# Replacements in a minibinder for a restriction-modification protein

The target is a type I restriction-modification system subunit M N-terminal domain-containing protein from Pseudomonadota.

Target sequence: MAIKKNELYSSLWASCDELRGGMDASQYKDYVLTLLFVKYVSDKAKGNPYAMIEVPQGASFDDMVALKGEKNIGEAINLTISALAEANDLKGIIDIADFNDEDKLGKGKEMIDRLTKLIGIFEGLDLS

Starting binder: MSKKKKKYLKKLLFIAEFKELMLELKEFLEDALEEFLDDSDDDDDDDDDDDDEEEYEELFELLDYFFDFFDALDYKVVTKIEKEQ

A model of the two together, with the target as the first chain:
């Protein structure tokens, strides 16, 4: 494993810090787990034609990075995850979280800033 | 074996690798917590971090949810393999 465990630990801690104010762990687990899953799948697939999980064009973690700061970021993340789930027959498992849920994630700029920050937390990891 | 069954078997291998990473992280966190508790009697900077043990417990709870998720993934994929027979 190229990543040091302390880096993964720090990213999980930071994700919990970002979400804790609006949710408890039973609620925010799906957000953290889903982003980590997409990151892990994307990193394992980079430069690997034999990747075990299919990553459709437009459904990678890098495609999520391109969404940072966008007005429709929550809806776009949901669509990205849905595409990944559909390609791998994982609907109902990896697409549980609603990244457009204003009650949990805030409205307007608050949601944009929170989701942008969450994506940034995982962006620095190398899980390949 | 069929293409579809082979594809599902690949998913099981992926899940096992991801689960192993999370087990290694859990072991890392267990060691870190043990060292924290052993070293806390000489604590010079505890004014803002009094709840660190509770934050470790929250992370362990999160990892328990992750292992439940892996079990659900395994079950769904195994069920798909069985239906392809």
């Amino acid at each position: 494993m190229a990543i040091k465990k302390n880096e993964l630990y720090s990213s999980l801690w930071a994700s919990c810090d970002e979400l804790r104010g609006g949710m408890d762990a039973s609620q925010y687990k799906d957000y953290v787990l889903t982003l980590l899953f997409v990151k892990y799948v994307s990193d394992k697939a980079k430069g690997n034609p034999y990747a075990m999980i299919e990553v459709p064009q437009g459904a990678s973690f890098d495609d999520m990075v391109a969404l940072k700061g966008e007005k429709n970021i929550g809806e776009a993340i949901n669509l990205t995850i849905s595409a990944l789930a559909e390609a791998n027959d994982l609907k109902g498992i990896i697409d549980i979280a609603d990244f457009n849920d204003e009650d949990k994630l805030g409205k307007g700029k608050e949601m944009i800033d929170r989701l942008t920050k969450l994506i940034g937390i995982f962006e620095g990891l190398d899980l390949s | 074996m069929s293409k579809k069954k082979k594809k599902y078997l690949k998913k099981l291998l992926f899940i096992a690798e991801f689960k192993e990473l999370m087990l290694e992280l859990k072991e890392f966190l267990e060691d870190a917590l043990e060292e924290f508790l052993d070293d806390s009697d000489d604590d010079d900077d505890d004014d803002d971090d009094d709840d660190d043990e509770e934050e470790y417990e929250e992370l362990f709870e999160l990892l328990d949810y992750f292992f439940d998720f892996f079990d659900a993934l395994d079950y769904k994929v195994v069920t798909k393999i069985e239906k392809e027979q």

All structures and binding outcomes here are computed predictions, not experimental measurements.

## Trial 1: K11→L

Following K11→L in the binder, how does predicted binding compare with the starting design?

Prediction: It is comparable, and the start remains the running best. In helix 1, lysine lies against target I53 and N88, whereas leucine meets I53 and L90. The lysine's hydrocarbon stem may already supply much of what leucine offers.

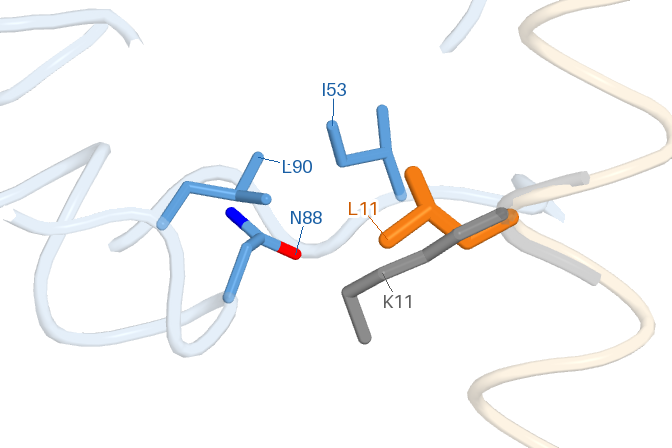
K11→L near target I53, N88 and L90, with the old side chain gray, the new one orange and target residues blue. Each close-up shows one of several predicted models, with close polar atoms joined by dashes; a bond that most other predictions lack is treated as absent in the text.

## Trial 2: K10→P, A72→S, L73→A

Is the binder predicted to bind better with K10→P, A72→S and L73→A?

Prediction: No, worse than the running best. Proline keeps the lysine's contact with target M52 but may strain helix 1. In helix 2, alanine gives up most of the leucine's packing against target L90 and I93, and serine loses a faint touch on I93. The individual costs cannot be separated.

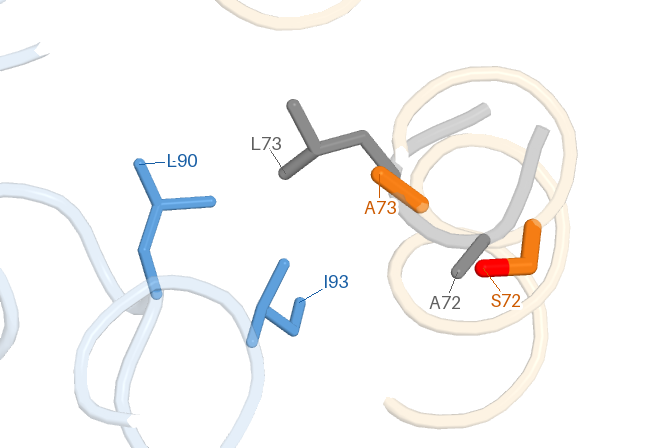
L73→A and A72→S near target L90 and I93.

## Trial 3: E58→T

If only replacements that improve predicted binding are kept, does E58→T qualify?

Prediction: It qualifies; modelled binding rises, and this becomes the running best. The helix 2 glutamate forms a salt bridge with target R20 and a hydrogen bond with Y28. Threonine instead rests against target W13 and C16, while binder E54 takes over the bridge. A compact, partly nonpolar side chain seems to suit this patch.

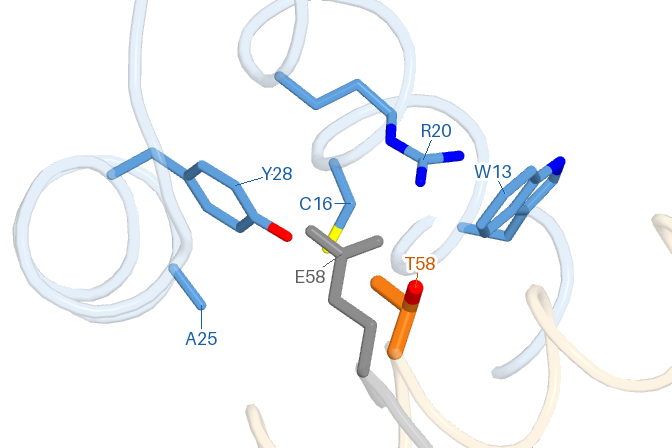
E58→T with target W13, C16, R20 and Y28.

## Trial 4: D42→A, Y65→D, F69→H

After D42→A, Y65→D and F69→H, does predicted binding go down?

Prediction: Yes, far below the running best, with no reliable placement of the binder. Its loop residue D42 has no lasting contact to lose, but Y65 normally covers target A25, S26 and K29, and F69 meets target L33 and I93. Making these two helix 2 positions more polar is the likelier cause.

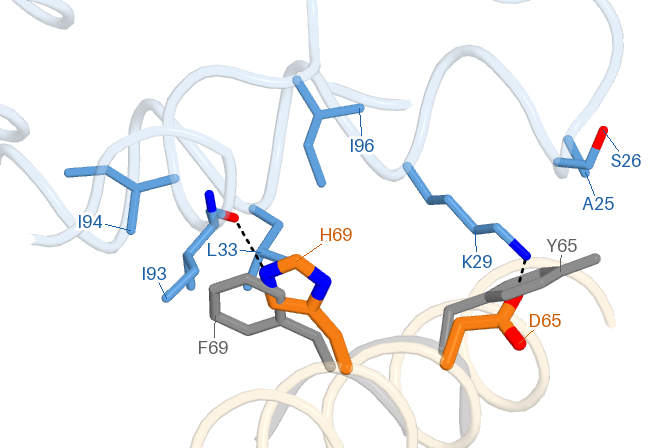
Y65→D and F69→H with target A25, S26, K29, L33 and I93.

## Trial 5: E17→Y

What is the expected outcome of E17→Y relative to the running best?

Prediction: Binding is likely much impaired. Both side chains reach target M52 from helix 1. Binder F66 loses its contact with target L36, but that hardly explains so large a drop.

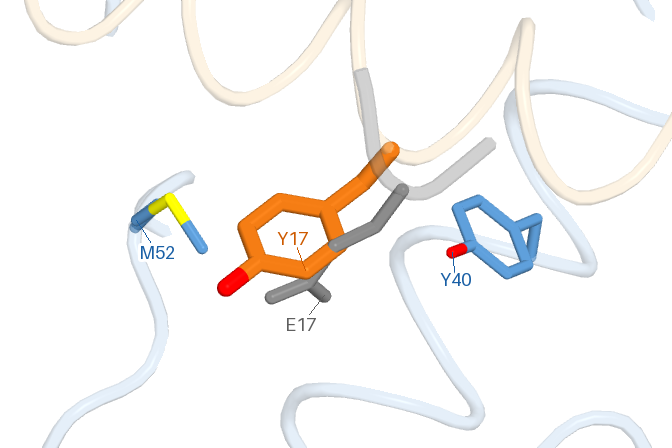
E17→Y beside target Y40 and M52.

## Trial 6: K11→Y

Following K11→Y, how does the binder compare with the running best?

Prediction: It is expected to bind far worse. Tyrosine keeps the lysine's contacts with target I53, N88 and L90, even adding a hydrogen bond to N88. Elsewhere, binder T58 and L62 part from target W13 and C16, and binder E55 nears the like charge of target D17. Since leucine is tolerated here, the bulkier ring may be shifting the binder.

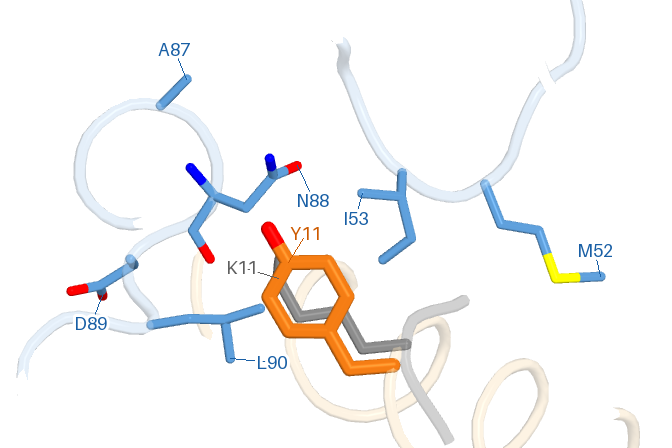
K11→Y among target I53, N88 and L90.

## Trial 7: F28→G

Does F28→G give better predicted binding?

Prediction: No, about the same, so the running best stands. Phenylalanine leans from helix 1 onto target K5 and N6, while glycine only grazes Y9. Binder L25 gains contact with target K5 and a backbone hydrogen bond to Y9, perhaps compensating for the missing ring.

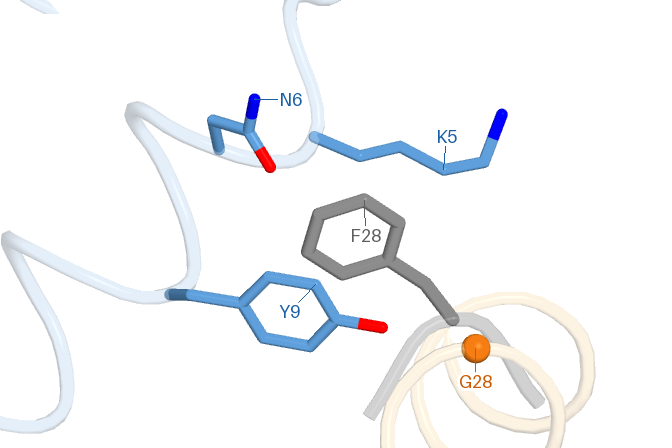
F28→G near target K5, N6 and Y9.

## Trial 8: F18→S, E54→R, E61→Q

Do F18→S, E54→R and E61→Q together qualify as an improvement?

Prediction: They do not; computed binding falls sharply, and the complex is too uncertain to read. In the running best, F18 sits against target L36, F37 and Y40, E54 pairs with target R20, and E61 touches target A25. Serine probably leaves the hydrophobic patch unfilled, and arginine may repel R20.

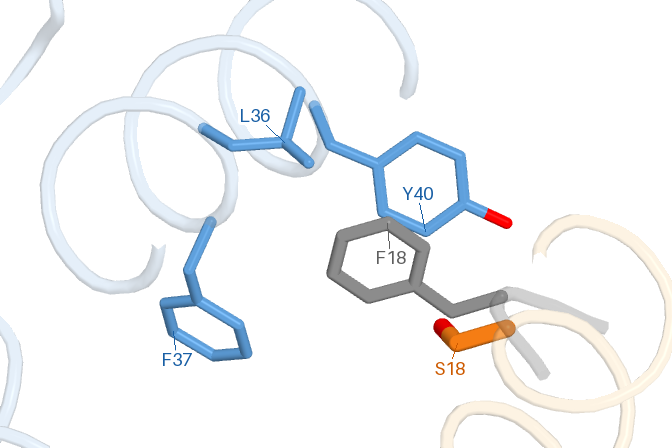
F18→S with target L36, F37 and Y40.

## Trial 9: E17→G, F28→I, F69→L

Does predicted binding fall after E17→G, F28→I and F69→L?

Prediction: Yes, steeply, and no dependable binding arrangement emerges. Beforehand, binder E17 touches target M52, F28 meets target K5 and N6, and F69 meets target L33 and I93. Glycine may loosen helix 1, and leucine may underfill the space left by F69. Position 28 seems less suspect because it tolerates glycine.

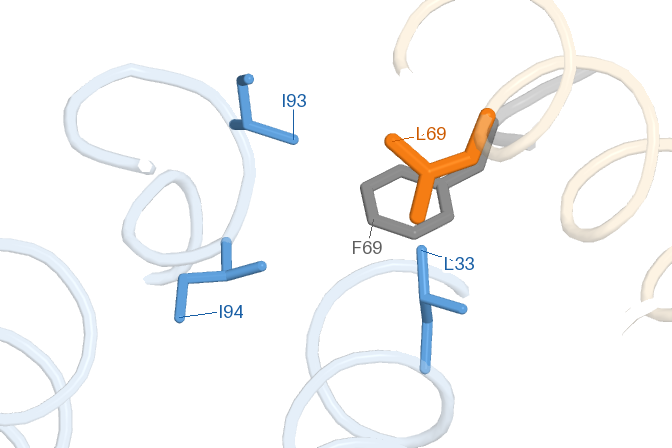
F69→L near target L33, I93 and I94.

## Trial 10: Y65→W

What outcome is expected for Y65→W against the running best?

Prediction: Binding is likely much weaker. Tryptophan covers target A25, S26 and K29 just as tyrosine does, but binder K11 and F14 lose target I53 and F37 respectively. The larger ring on helix 2 may disturb how helix 1 sits.

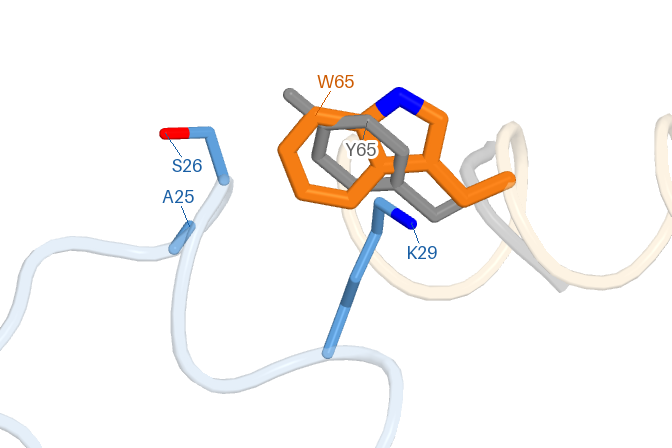
Y65→W against target A25, S26 and K29.

## Trial 11: F18→R

Following F18→R, how does predicted binding compare with the running best?

Prediction: It is far worse, and the binder cannot be placed with confidence. A charged side chain replaces the ring that faces target L36, F37 and Y40. Burying that charge is probably costly, and this lone replacement points to F18 as a hydrophobic anchor.

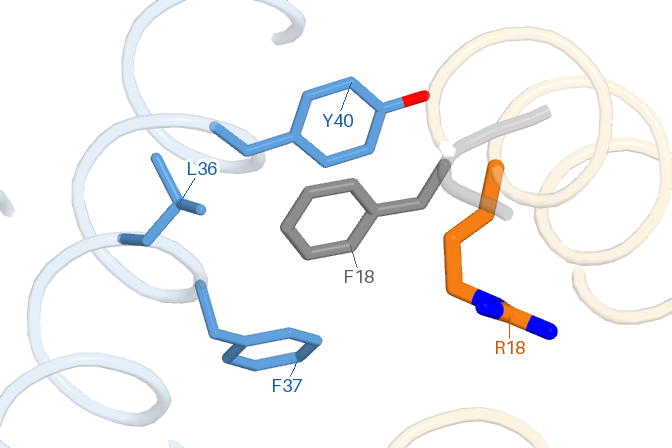
F18→R with target L36, F37 and Y40.

## Trial 12: L59→V

Is the binder expected to bind better with L59→V?

Prediction: Yes, better, and V59 joins T58 in the running best. Both side chains meet target Y9, L12 and W13 from helix 2. Target Y9 gains packing from binder Y56 while losing a hydrogen bond from binder E55. The shorter valine may let the helices settle differently, though the contacts leave the reason open.

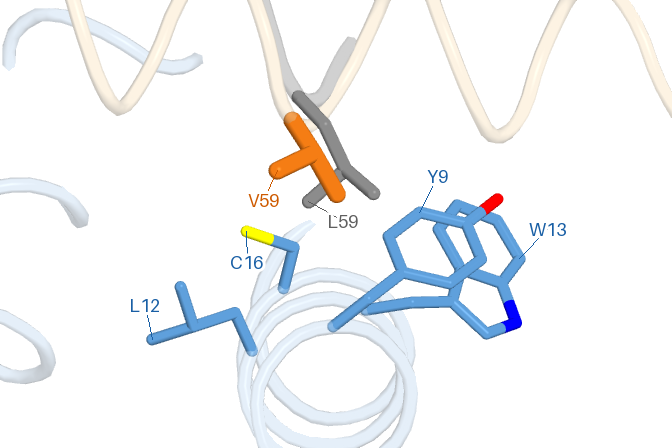
L59→V among target Y9, L12 and W13.

## Trial 13: L21→F, L25→I, A72→S

If predicted binding must improve, does the combination L21→F, L25→I and A72→S qualify?

Prediction: It does not; modelled binding goes down. In helix 1, F21 retains target L8 and Y40, while I25 keeps target K5 and L8 but loses Y9. Serine again gives up a glancing contact with target I93, and binder F69 and L73 shed some hydrophobic packing. These losses may add up.

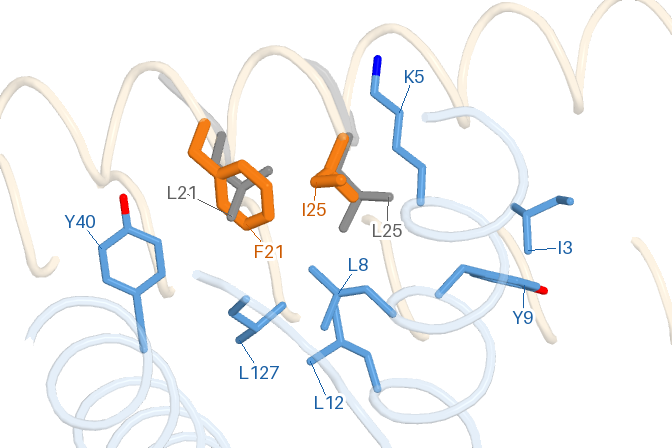
L21→F and L25→I near target K5, L8, Y9 and Y40.

## Trial 14: F14→M, E24→D, E54→L

After F14→M, E24→D and E54→L, is binding expected to decline?

Prediction: Yes, it drops below the running best. Methionine keeps the helix 1 ring's contacts with target F37, Y40, V41, M52 and I53, and position 24 still only brushes target K5. Leucine cannot form the salt bridge to target R20. That loss, or a looser fit from flexible methionine, could be responsible.

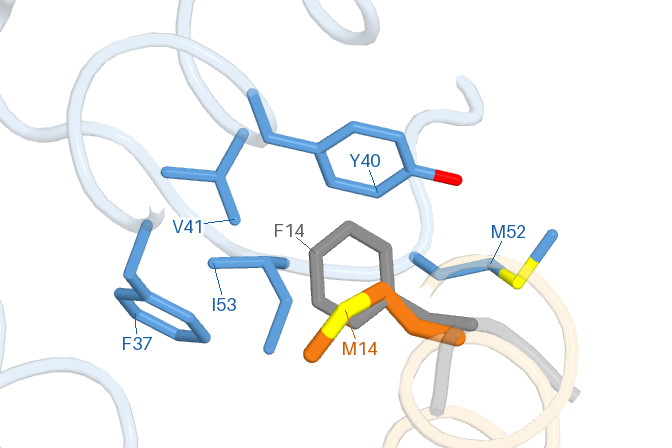
F14→M among target F37, Y40, V41, M52 and I53.

## Trial 15: Y65→S

What is the expected effect of Y65→S on the running best?

Prediction: Binding is likely severely impaired. Serine keeps target K29 but loses A25 and S26, and the bridge from binder E54 to target R20 disappears. With tryptophan also faring badly, this site appears to favor a ring of about tyrosine's size.

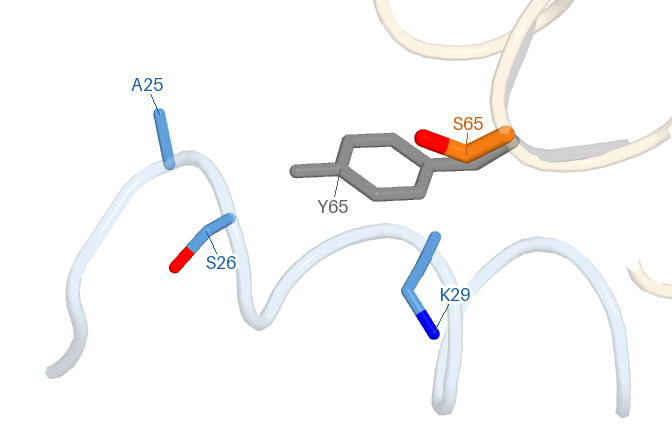
Y65→S beside target A25, S26 and K29.

## Trial 16: E55→M, V59→L, F69→L

Following E55→M, V59→L and F69→L, how does the binder compare with the running best?

Prediction: Computed binding is far worse, with no trustworthy complex. Beforehand, binder E55 and V59 both lie against target W13, and F69 meets target L33, F37, I93 and I94. Leucine at 59 undoes an earlier gain, but previous designs dock with it. Suspicion falls on F69→L, shared with trial 9, though it is not isolated.

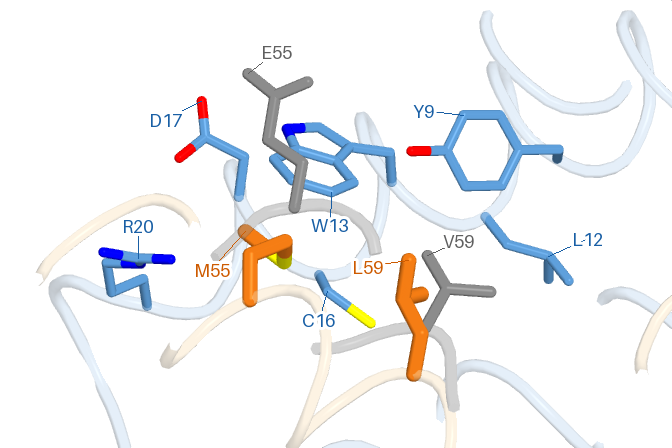
V59→L and E55→M near target Y9, L12, W13 and D17.

## Trial 17: E55→M, L73→I, K76→H

Is predicted binding better with E55→M, L73→I and K76→H?

Prediction: Yes, better, and all three helix 2 replacements enter the running best. Methionine keeps the glutamate's contact with target W13 while removing a negative charge near target D17, plausibly a better match. I73 holds target I93 but loses L90. H76 also stays on I93, and its hydrogen bond moves from the backbone of target K91 to that of D89. No single replacement can be credited.

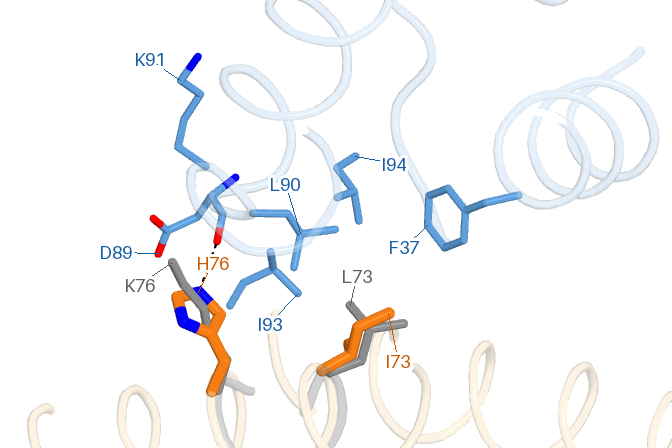
K76→H and L73→I near target D89, L90, K91 and I93.

## Trial 18: E24→Q

Does E24→Q qualify as a gain in predicted binding?

Prediction: It does not; modelled binding is about flat, and the running best keeps E24. Either side chain merely skims target K5 from helix 1, so this charge seems to matter little.

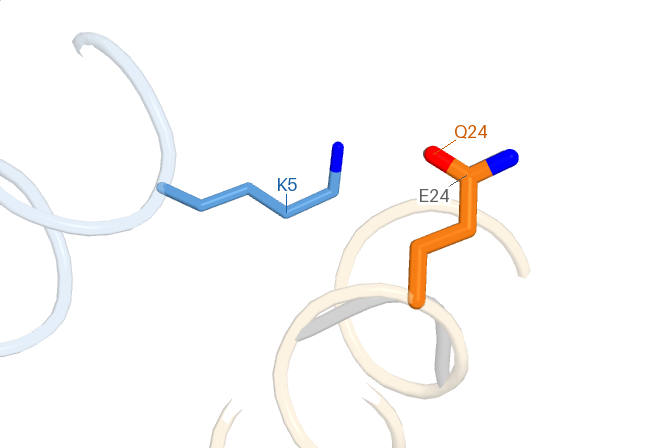
E24→Q beside target K5.

## The overall best design

The design from trial 17 carries E55→M, E58→T, L59→V, L73→I and K76→H. It is predicted to bind far better than the start, with a confidently modelled interface.

Final binder: MSKKKKKYLKKLLFIAEFKELMLELKEFLEDALEEFLDDSDDDDDDDDDDDDEEMYETVFELLDYFFDFFDAIDYHVVTKIEKEQ

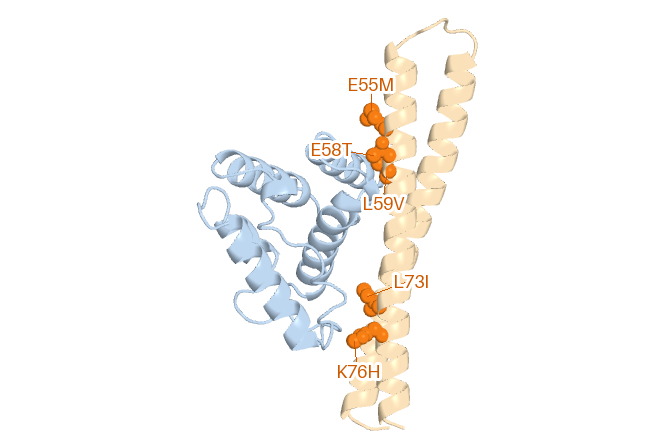
The final complex, with the target pale blue, the binder pale orange and side chains that differ from the start as orange spheres.

## What this target wants from a binder

The predictions favor two helices presenting a largely hydrophobic face. On helix 1, that means F18 against target L36, F37 and Y40, and probably F14 against target V41, M52 and I53. On helix 2, they favor Y65 over target A25, S26 and K29, and probably F69 beside target L33, although F14 and F69 are only replaced in combinations.

Around target W13, compact T58 and V59 are preferred, with binder E54 supplying the salt bridge to target R20. Binder M55, I73 and H76 are favored as a set, while positions 24 and 28 appear more forgiving.

The predictions argue against arginine at binder position 18, a much smaller or larger side chain at 65, and tyrosine at 11 or 17. Extra bulk deserves particular caution, since a larger residue can keep its local contacts and still sharply weaken predicted binding.